Nanobody edits against ribosomal RNA small subunit methyltransferase D

The target, bacterial ribosomal RNA small subunit methyltransferase D: MIKNRASNQSAAKQQASKNPTAKTKMGTGQVRIIAGQWRSRRLPIQDLEGLRPTTDRVRETLFNWLANDLVNARVLDCFGGSGALALEALSRYASFAKIIELQRSAALQLKENLNTLKCDRAEVINADTLVVLQRGCEQGFDVVFIDPPFRKGLAEKTIQLLDSQGWLNDGALIYVEIESELTTLTIPSSWKALKEKNAGQVSYRLYQYQPENTAEPIEDENHALAD

The starting nanobody: QVQLQESGGGLVQPGGSLRLSCAASGFFFSFYAMSWVRQAPGEGREWVSDILTRGTLIFYADSVKGRFTIARDNVKNTLYLLMDSLKSDDTAVYYCARLRRGKPLQSLEGLDHWGQGTQVTVSS

Backbone model:
């Protein structure tokens, strides 16, 4: 009895040796751009321990949600990883992407991929996301991706820093990808839920920043007298 | 017009405790990260602690970690600094300050409004 999974043409893989397969999977990887100016391009990604690749299904769902929101958008990718989200947004004509990646080798691969694409509309920052976000931001972003490593408490801290430190333009769309068992995530009241989908152990959420409850007070232009 | 008013300073012996308060008015307190800063006699100002808008993400200078606790009450528009295990080198004027949105945490750079300060003196 040949029990085939979804792609079922496992033409009698009697040599499904566990050990060789594991080593082979750690040695290679690619990200595919789905649509836009770089549609169908495939780019190398770093094989890093703990890096979780975003599936094509998740990316298709997210970018269907964003279909009318990427042209000329300023994009922030808080946990760049392979670049799957930021590169797709740039391919769909985002005007700029800032990509934060902690792992040096992953950040270098992202820079090389942007060079291969001849893209000058992105900045890769090799740094800790929480450190970068603490610096604040004078020009905010229109689309923000929060796809952190799971089970490290990073989503909530990132959300708080984005909300308080000037990273979000009015009406900004914020994508959050978290483990499904995280049921206690506190979302700012200014972040209105638009979409939510659960798939297995992952929850995918889209919010819109609507700061009418958290709007900055109008400041007097003469306010800076003590500086 | 932004107003910040500190209170609760005083004279305390080493190992003692104090609780500072800062009453805020004239702005939407809950929209701003807030800071404590201190200035020892004859020295420049030193950043002590930040607390973000929701009161749960907090940063401390290394010199005060484990001894000081920052908190905020967004209903009462009040910032607090609980100081335990005080040392003589904690002697300073302590200032409550507001961080302008979009400016860096853990620094003096973006602090745009300051209180008058409250004196803390730790001596035997």
């Amino acid at each position: 009895m040949i029990k085939n999974r979804a792609s079922n043409q496992s033409a009698a893989k009697q040599q499904a040796s566990k050990n060789p397969t594991a080593k082979t999977k750690m040695g290679t990887g690619q990200v595919r751009i789905i649509a836009g100016q770089w549609r169908s391009r495939r780019l190398p990604i770093q094989d890093l321990e703990g890096l979780r690749p975003t599936t094509d299904r998740v990316r298709e769902t997210l970018f269907n949600w964003l279909a009318n929101d990427l042209v000329n958008a300023r994009v922030l990718d808080c946990f760049g990883g392979s670049g799957a989200l930021a590169l797709e947004a740039l391919s769909r004509y985002a005007s700029f992407a800032k990509i934060i990646e902690l792992q040096r080798s992953a950040a270098l691969q992202l820079k090389e991929n942007l060079n291969t694409l001849k893209c000058d509309r992105a900045e890769v920052i090799n740094a800790d996301t929480l450190v970068v976000l603490q610096r604040g931001c004078e020009q905010g972003f229109d689309v923000v991706f929060i796809d952190p490593p799971f089970r490290k408490g990073l989503a909530e801290k990132t959300i708080q820093l984005l909300d308080s430190q000037g990273w979000l333009n009015d009406g900004a769309l914020i994508y959050v990808e978290i483990e499904s068992e995280l049921t206690t995530l506190t979302i700012p009241s200014s972040w209105k839920a638009l979409k939510e989908k659960n798939a297995g152990q992952v929850s995918y959420r889209l919010y819109q920043y609507q700061p009418e409850n958290t709007a900055e007070p109008i400041e007097d232009e003469n306010h800076a007298l003590a500086d | 017009q932004v107003q910040l008013q500190e209170s609760g300073g005083g004279l305390v012996q080493p190992g003692g405790s104090l609780r500072l308060s800062c009453a805020a008015s004239g702005f939407f307190f809950s929209f701003y990260a807030m800071s404590w800063v201190r200035q020892a006699p004859g020295e420049g100002r030193e950043w002590v602690s930040d607390i973000l808008t929701r009161g749960t993400l907090i940063f401390y200078a290394d010199s005060v970690k484990g001894r000081f606790t920052i908190a905020r009450d967004n209903v009462k528009n009040t910032l607090y600094l609980l100081m335990d295990s005080l040392k003589s080198d904690d002697t300073a004027v302590y200032y409550c300050a507001r961080l302008r949105r979009g400016k860096p945490l853990q620094s003096l750079e973006g602090l745009d409004h300051w209180g008058q300060g409250t004196q803390v003196t730790v001596s035997s």

Numbering runs sequentially along each chain, with no antibody scheme. The binder's CDR2 loop lies against helical target residues K157, Q160, L161 and S164. CDR3 meets target residues Q134 to E138, D163 and Q165, while CDR1 sits near target T214. All structures and binding changes here are computed, not measured.

1. Do L57→T and R101→H make this nanobody a better binder? No, a far worse one is predicted. In CDR2, L57 rests against target K157, Q160 and L161, and in CDR3, R101 hydrogen-bonds to the backbone of target D163. The shorter replacements may fail to reach these partners, though the candidate cannot be placed reliably enough to check.

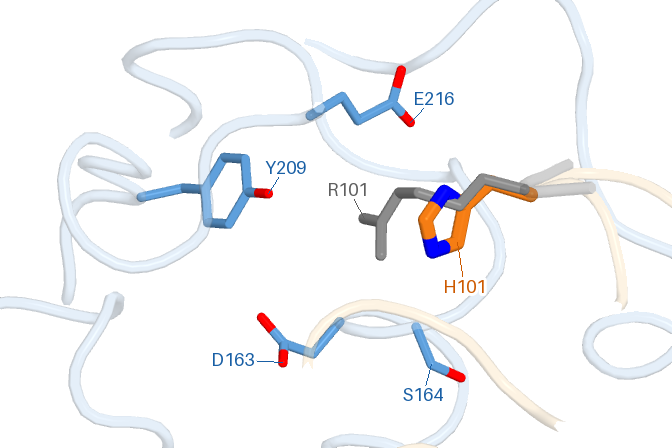
R101→H, overlaid on the starting pose, with the old side chain gray, the new one orange, and target D163, S164, Y209 and E216 blue. Throughout, dashed lines are the polar contacts of just the one model drawn; the text counts only contacts that most of the models share.

2. Does the candidate with F28→E, L52→A and T56→G outperform the current lead, still the starting design? No, it is expected to underperform. Binder F28 only grazes target A215 and P217, but L52 packs against target Q160, L161 and S164, and T56 hydrogen-bonds to that same Q160. The new pose is uncertain. Trimming these two CDR2 side chains probably loosens the hold on the helix.

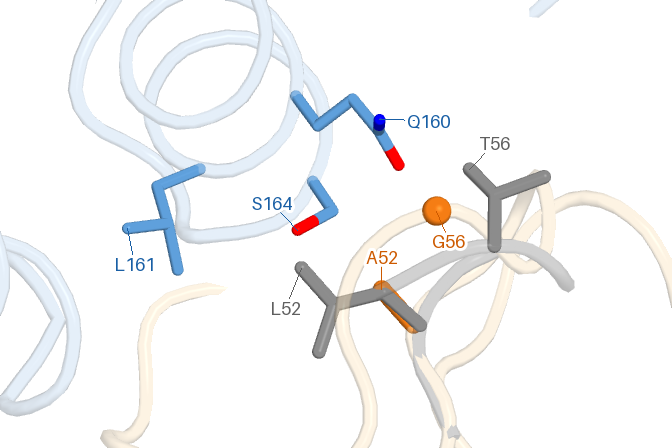
L52→A and T56→G, overlaid on the starting pose, with target Q160, L161 and S164.

3. F31→R with R54→L gives a better binder than the current lead: agree or disagree? Agree, predicted binding is far better. In CDR1, position 31 trades packing against target T214 for a hydrogen bond to target Y209. In CDR2, arginine merely brushes target Q160 and P188, whereas leucine settles against both and against target T186. A compact nonpolar side chain may suit that patch, although either edit could supply the gain. Both carry forward.

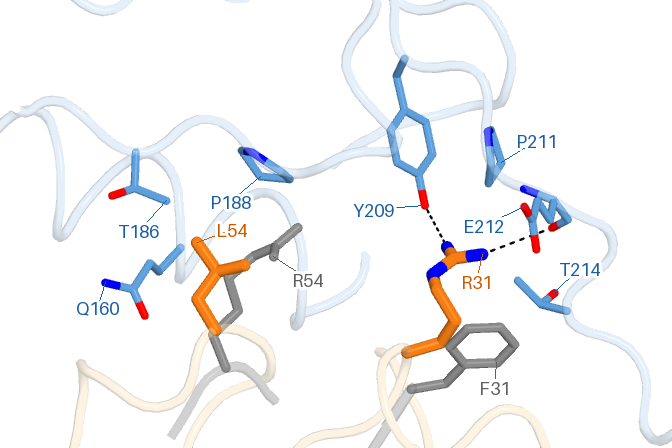
R54→L and F31→R with target Q160, T186, P188, Y209 and T214.

4. Do G26→P and R101→G improve the binder? No, they worsen its predicted binding. The CDR1 proline gains only a faint touch on target E219. Glycine at 101 gives up hydrogen bonds to target Y209 and the D163 backbone, and neighboring binder G102 loses its backbone bond to target C137. This suggests that the arginine also steadies CDR3.

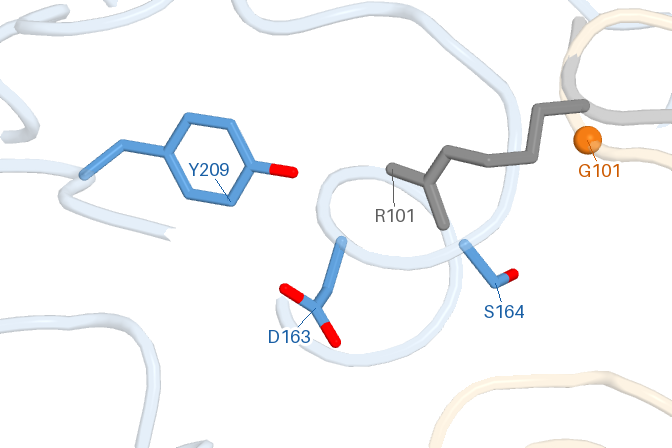
R101→G with target D163, S164 and Y209.

5. Does the candidate with L54→R and G102→N outperform the current lead? No, it is predicted to fall far behind, with no dependable pose. It removes the leucine lying against target Q160, T186 and P188, and adds a side chain where binder G102 pairs backbone to backbone with target C137. So close an approach may leave room only for glycine.

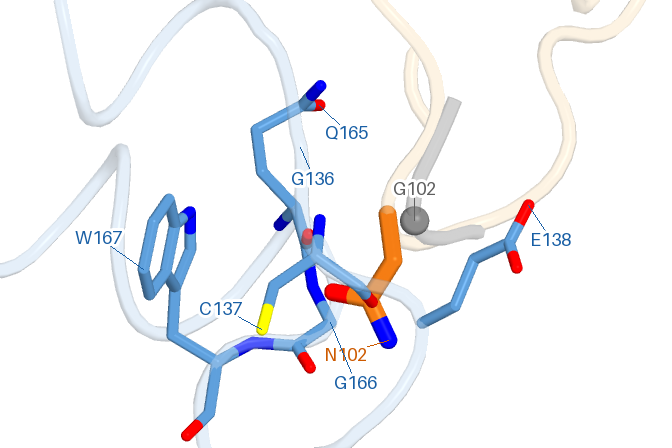
G102→N, overlaid on the current lead's pose, with target G136, C137, E138 and Q165.

6. Would you agree that F27→Y, L52→F and L99→N give a better binder? Disagree, computed binding is much worse. Binder F27 has no lasting target contact and L99 hardly reaches target Q165, so any effect there may come through loop shape. Binder L52 fits against target Q160, L161 and S164, where a rigid ring could be too bulky. Without a trustworthy pose, that remains an inference.

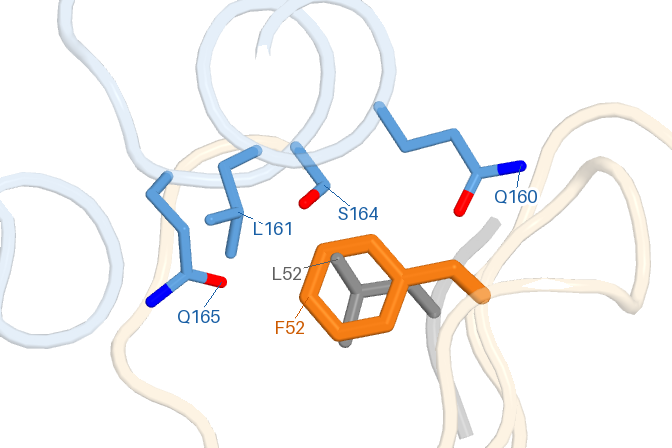
L52→F with target Q160, L161, S164 and Q165.

7. Do T53→P and Q106→G make a better binder? Yes, the prediction is that they do. Proline packs against target S164 as threonine does, while glycine drops CDR3's side-chain hydrogen bond to target Q134. Binder L52 and L54 also lose packing with target S164 and P188 respectively, and binder L57 loses a backbone bond to target Q160. The contacts do not explain the gain, though proline might usefully stiffen CDR2. Both edits carry forward.

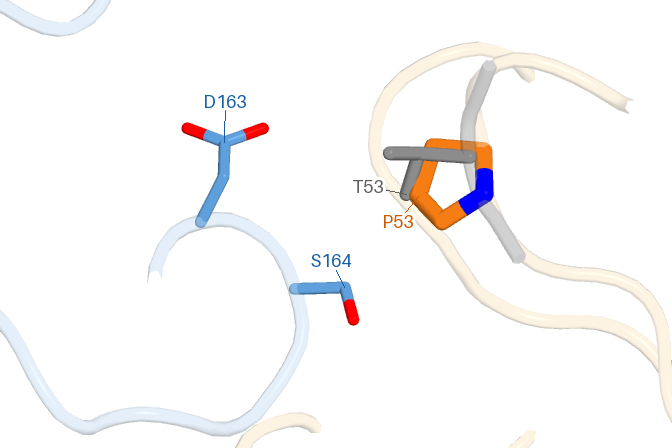
T53→P with target D163 and S164.

8. Does the candidate with L52→A and T56→G outperform the current lead? No, it underperforms by a wide predicted margin, and its placement is uncertain. This time the pair comes without F28→E, so these CDR2 edits suffice for a loss. The likely cost is leucine's packing against target Q160 and L161, threonine's hydrogen bond to Q160, or both.

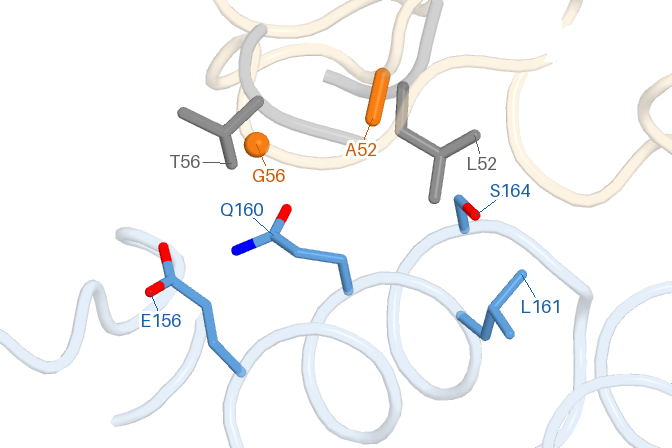
L52→A and T56→G with target E156, Q160, L161 and S164.

9. F28→T with L54→K improves on the current lead: agree or disagree? Disagree, it is expected to bind worse. Lysine keeps the packing against target Q160, forms a salt bridge with target E156, and both packs against and hydrogen-bonds to target T186. However, binder position 28 lets go of target T214 and E216, and binder K103 loses its salt bridge to target E138. The new polar contacts may not repay those losses and the cost of shedding water.

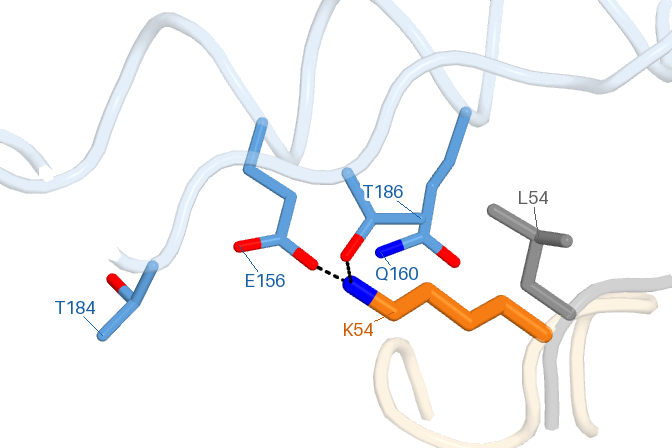
L54→K with target E156, Q160, T184 and T186.

10. Do K103→T, L105→M and H113→R, all in CDR3, make a better binder? No, a much worse one is predicted. R113 gains a salt bridge and a hydrogen bond with target D220. T103 keeps its backbone bond to target Q165 but has no charge to offer target E138. M105 still touches target Q165, yet loses both packing and backbone pairing with target Q134. Binder G102 also loses its bond to target C137, so the middle of the loop appears to loosen.

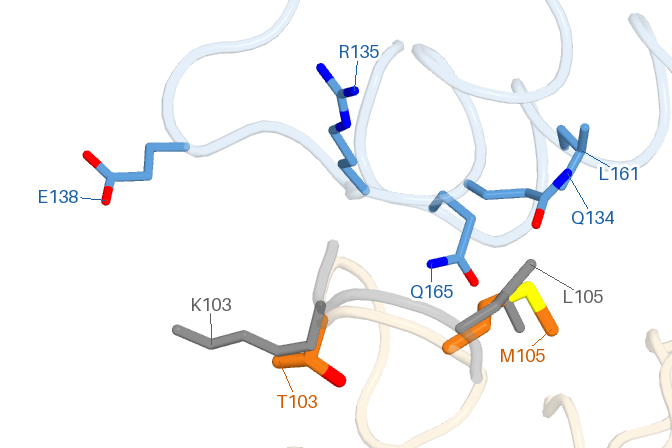
L105→M and K103→T with target Q134, R135, E138 and Q165.

11. Does the candidate with G26→V, L54→K and T56→M outperform the current lead? No, its computed binding is far poorer, and no reliable pose emerges. Binder G26 only skims target P217, whereas L54 and T56 both engage target Q160. Methionine lacks threonine's hydroxyl, so a lost hydrogen bond is one plausible cause.

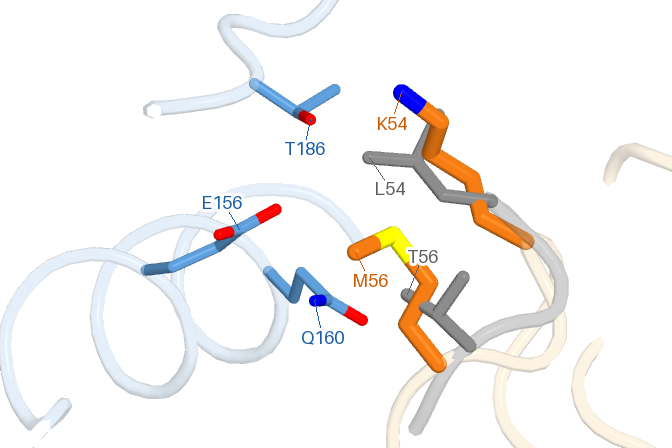
T56→M and L54→K with target E156, Q160 and T186.

12. Would you agree that R31→T, L52→P and L105→Y give a better binder? Disagree, a large drop in binding is predicted. In the current lead, R31 forms a salt bridge and a hydrogen bond with target E212, L52 lies against target Q160 and L161, and L105 holds target Q134 and Q165. With all three loops altered and the pose unresolved, no single edit can take the blame.

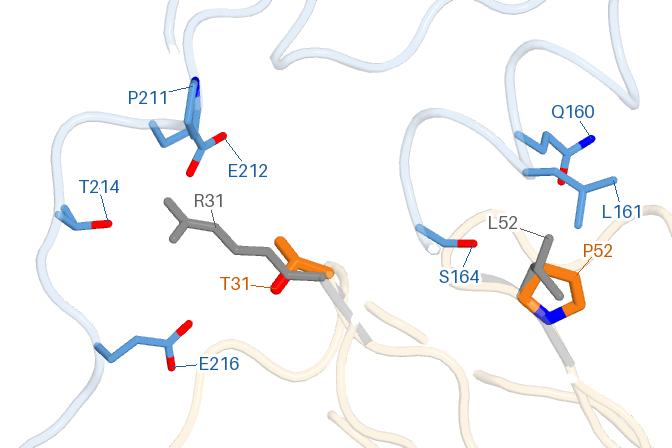
R31→T and L52→P, overlaid on the current lead's pose, with target Q160, L161, S164 and E212.

13. Do L57→Y and L105→T improve the binder? No, they leave predicted binding far worse. Tyrosine meets the same target residues as leucine: K157, Q160 and L161. Threonine keeps the backbone bond to target Q134 but loses the packing against target Q134 and Q165. That missing nonpolar contact is the more visible explanation, though the larger ring at 57 may also cost something.

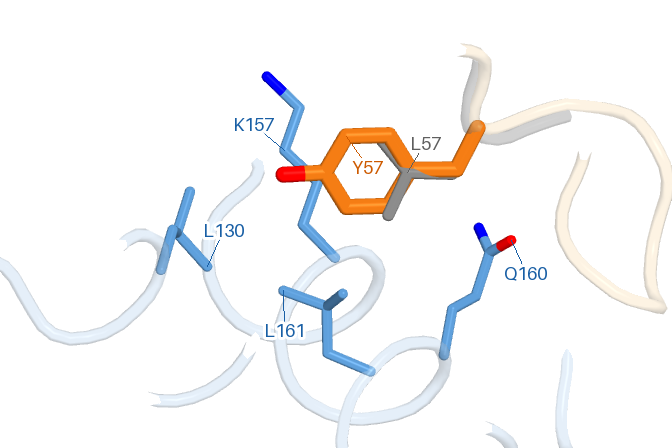
L57→Y with target L130, K157, Q160 and L161.

14. Does the candidate with F28→T, I58→T and G106→Q outperform the current lead? Yes, it is predicted to. Glutamine restores the hydrogen bond to target Q134, a plausible source of the gain. Binder position 28 goes from packing against target T214 and E216 to grazing them, and position 58 in CDR2 has no stable contact either way. Their effects cannot be separated, and all three edits carry forward.

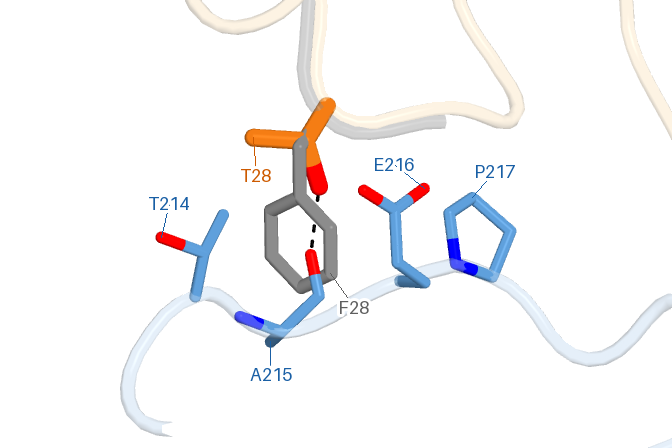
F28→T with target T214, A215, E216 and P217.

15. P53→Y with L105→W beats the current lead: agree or disagree? Disagree, it is expected to bind far worse. Binder P53 sits against target S164, and L105 nestles between target Q134 and Q165 while bonding to the Q134 backbone. Large aromatic rings may crowd either spot, but the pose is too uncertain to tell.

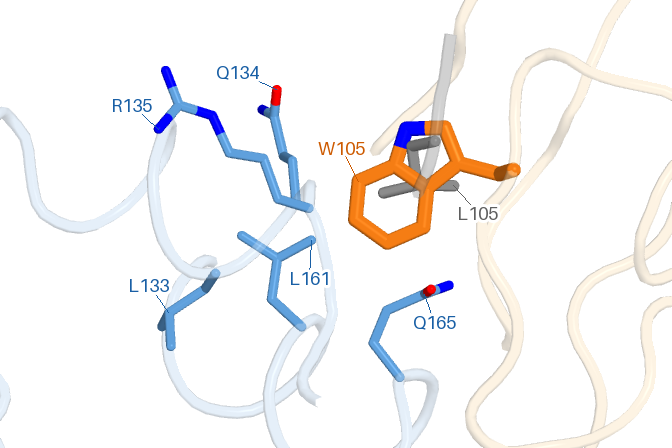
L105→W with target L133, Q134, R135, L161 and Q165.

Candidate 14 is the best overall and is predicted to bind far better than the start, with a confidently modelled interface. Its net edits are F28→T, F31→R, T53→P, R54→L and I58→T.

Its sequence: QVQLQESGGGLVQPGGSLRLSCAASGFTFSRYAMSWVRQAPGEGREWVSDILPLGTLTFYADSVKGRFTIARDNVKNTLYLLMDSLKSDDTAVYYCARLRRGKPLQSLEGLDHWGQGTQVTVSS

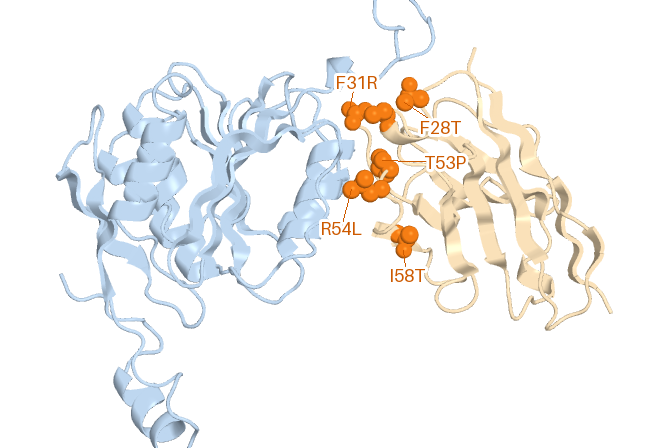
The whole final complex, with the target pale blue, the binder pale orange, and side chains that differ from the start as orange spheres.

What, then, does this target want? Along its helix from K157 to S164, the predictions favor moderately sized nonpolar side chains in CDR2: binder L52, P53, L54 and L57, with T56 offering a hydroxyl to target Q160. Beside that patch they favor arginine at binder positions 31 and 101. In the final model both reach target D163 and Y209, and R31 also bonds to target S190.

In CDR3 they favor a close backbone fit, with binder G102, K103 and L105 bonding to target C137, Q165 and Q134 respectively. Binder F59, L105 and Q106 gather around target Q134, binder P104 rests on target R135, and binder R98 pairs with target E219.

The predictions argue against shortening R101, adding a side chain at 102, or replacing binder L52, T56, L57 or L105, and new salt bridges do not rescue candidates that lose existing contacts. Because every candidate combines edits, these preferences are firmer for groups of positions than for any single residue.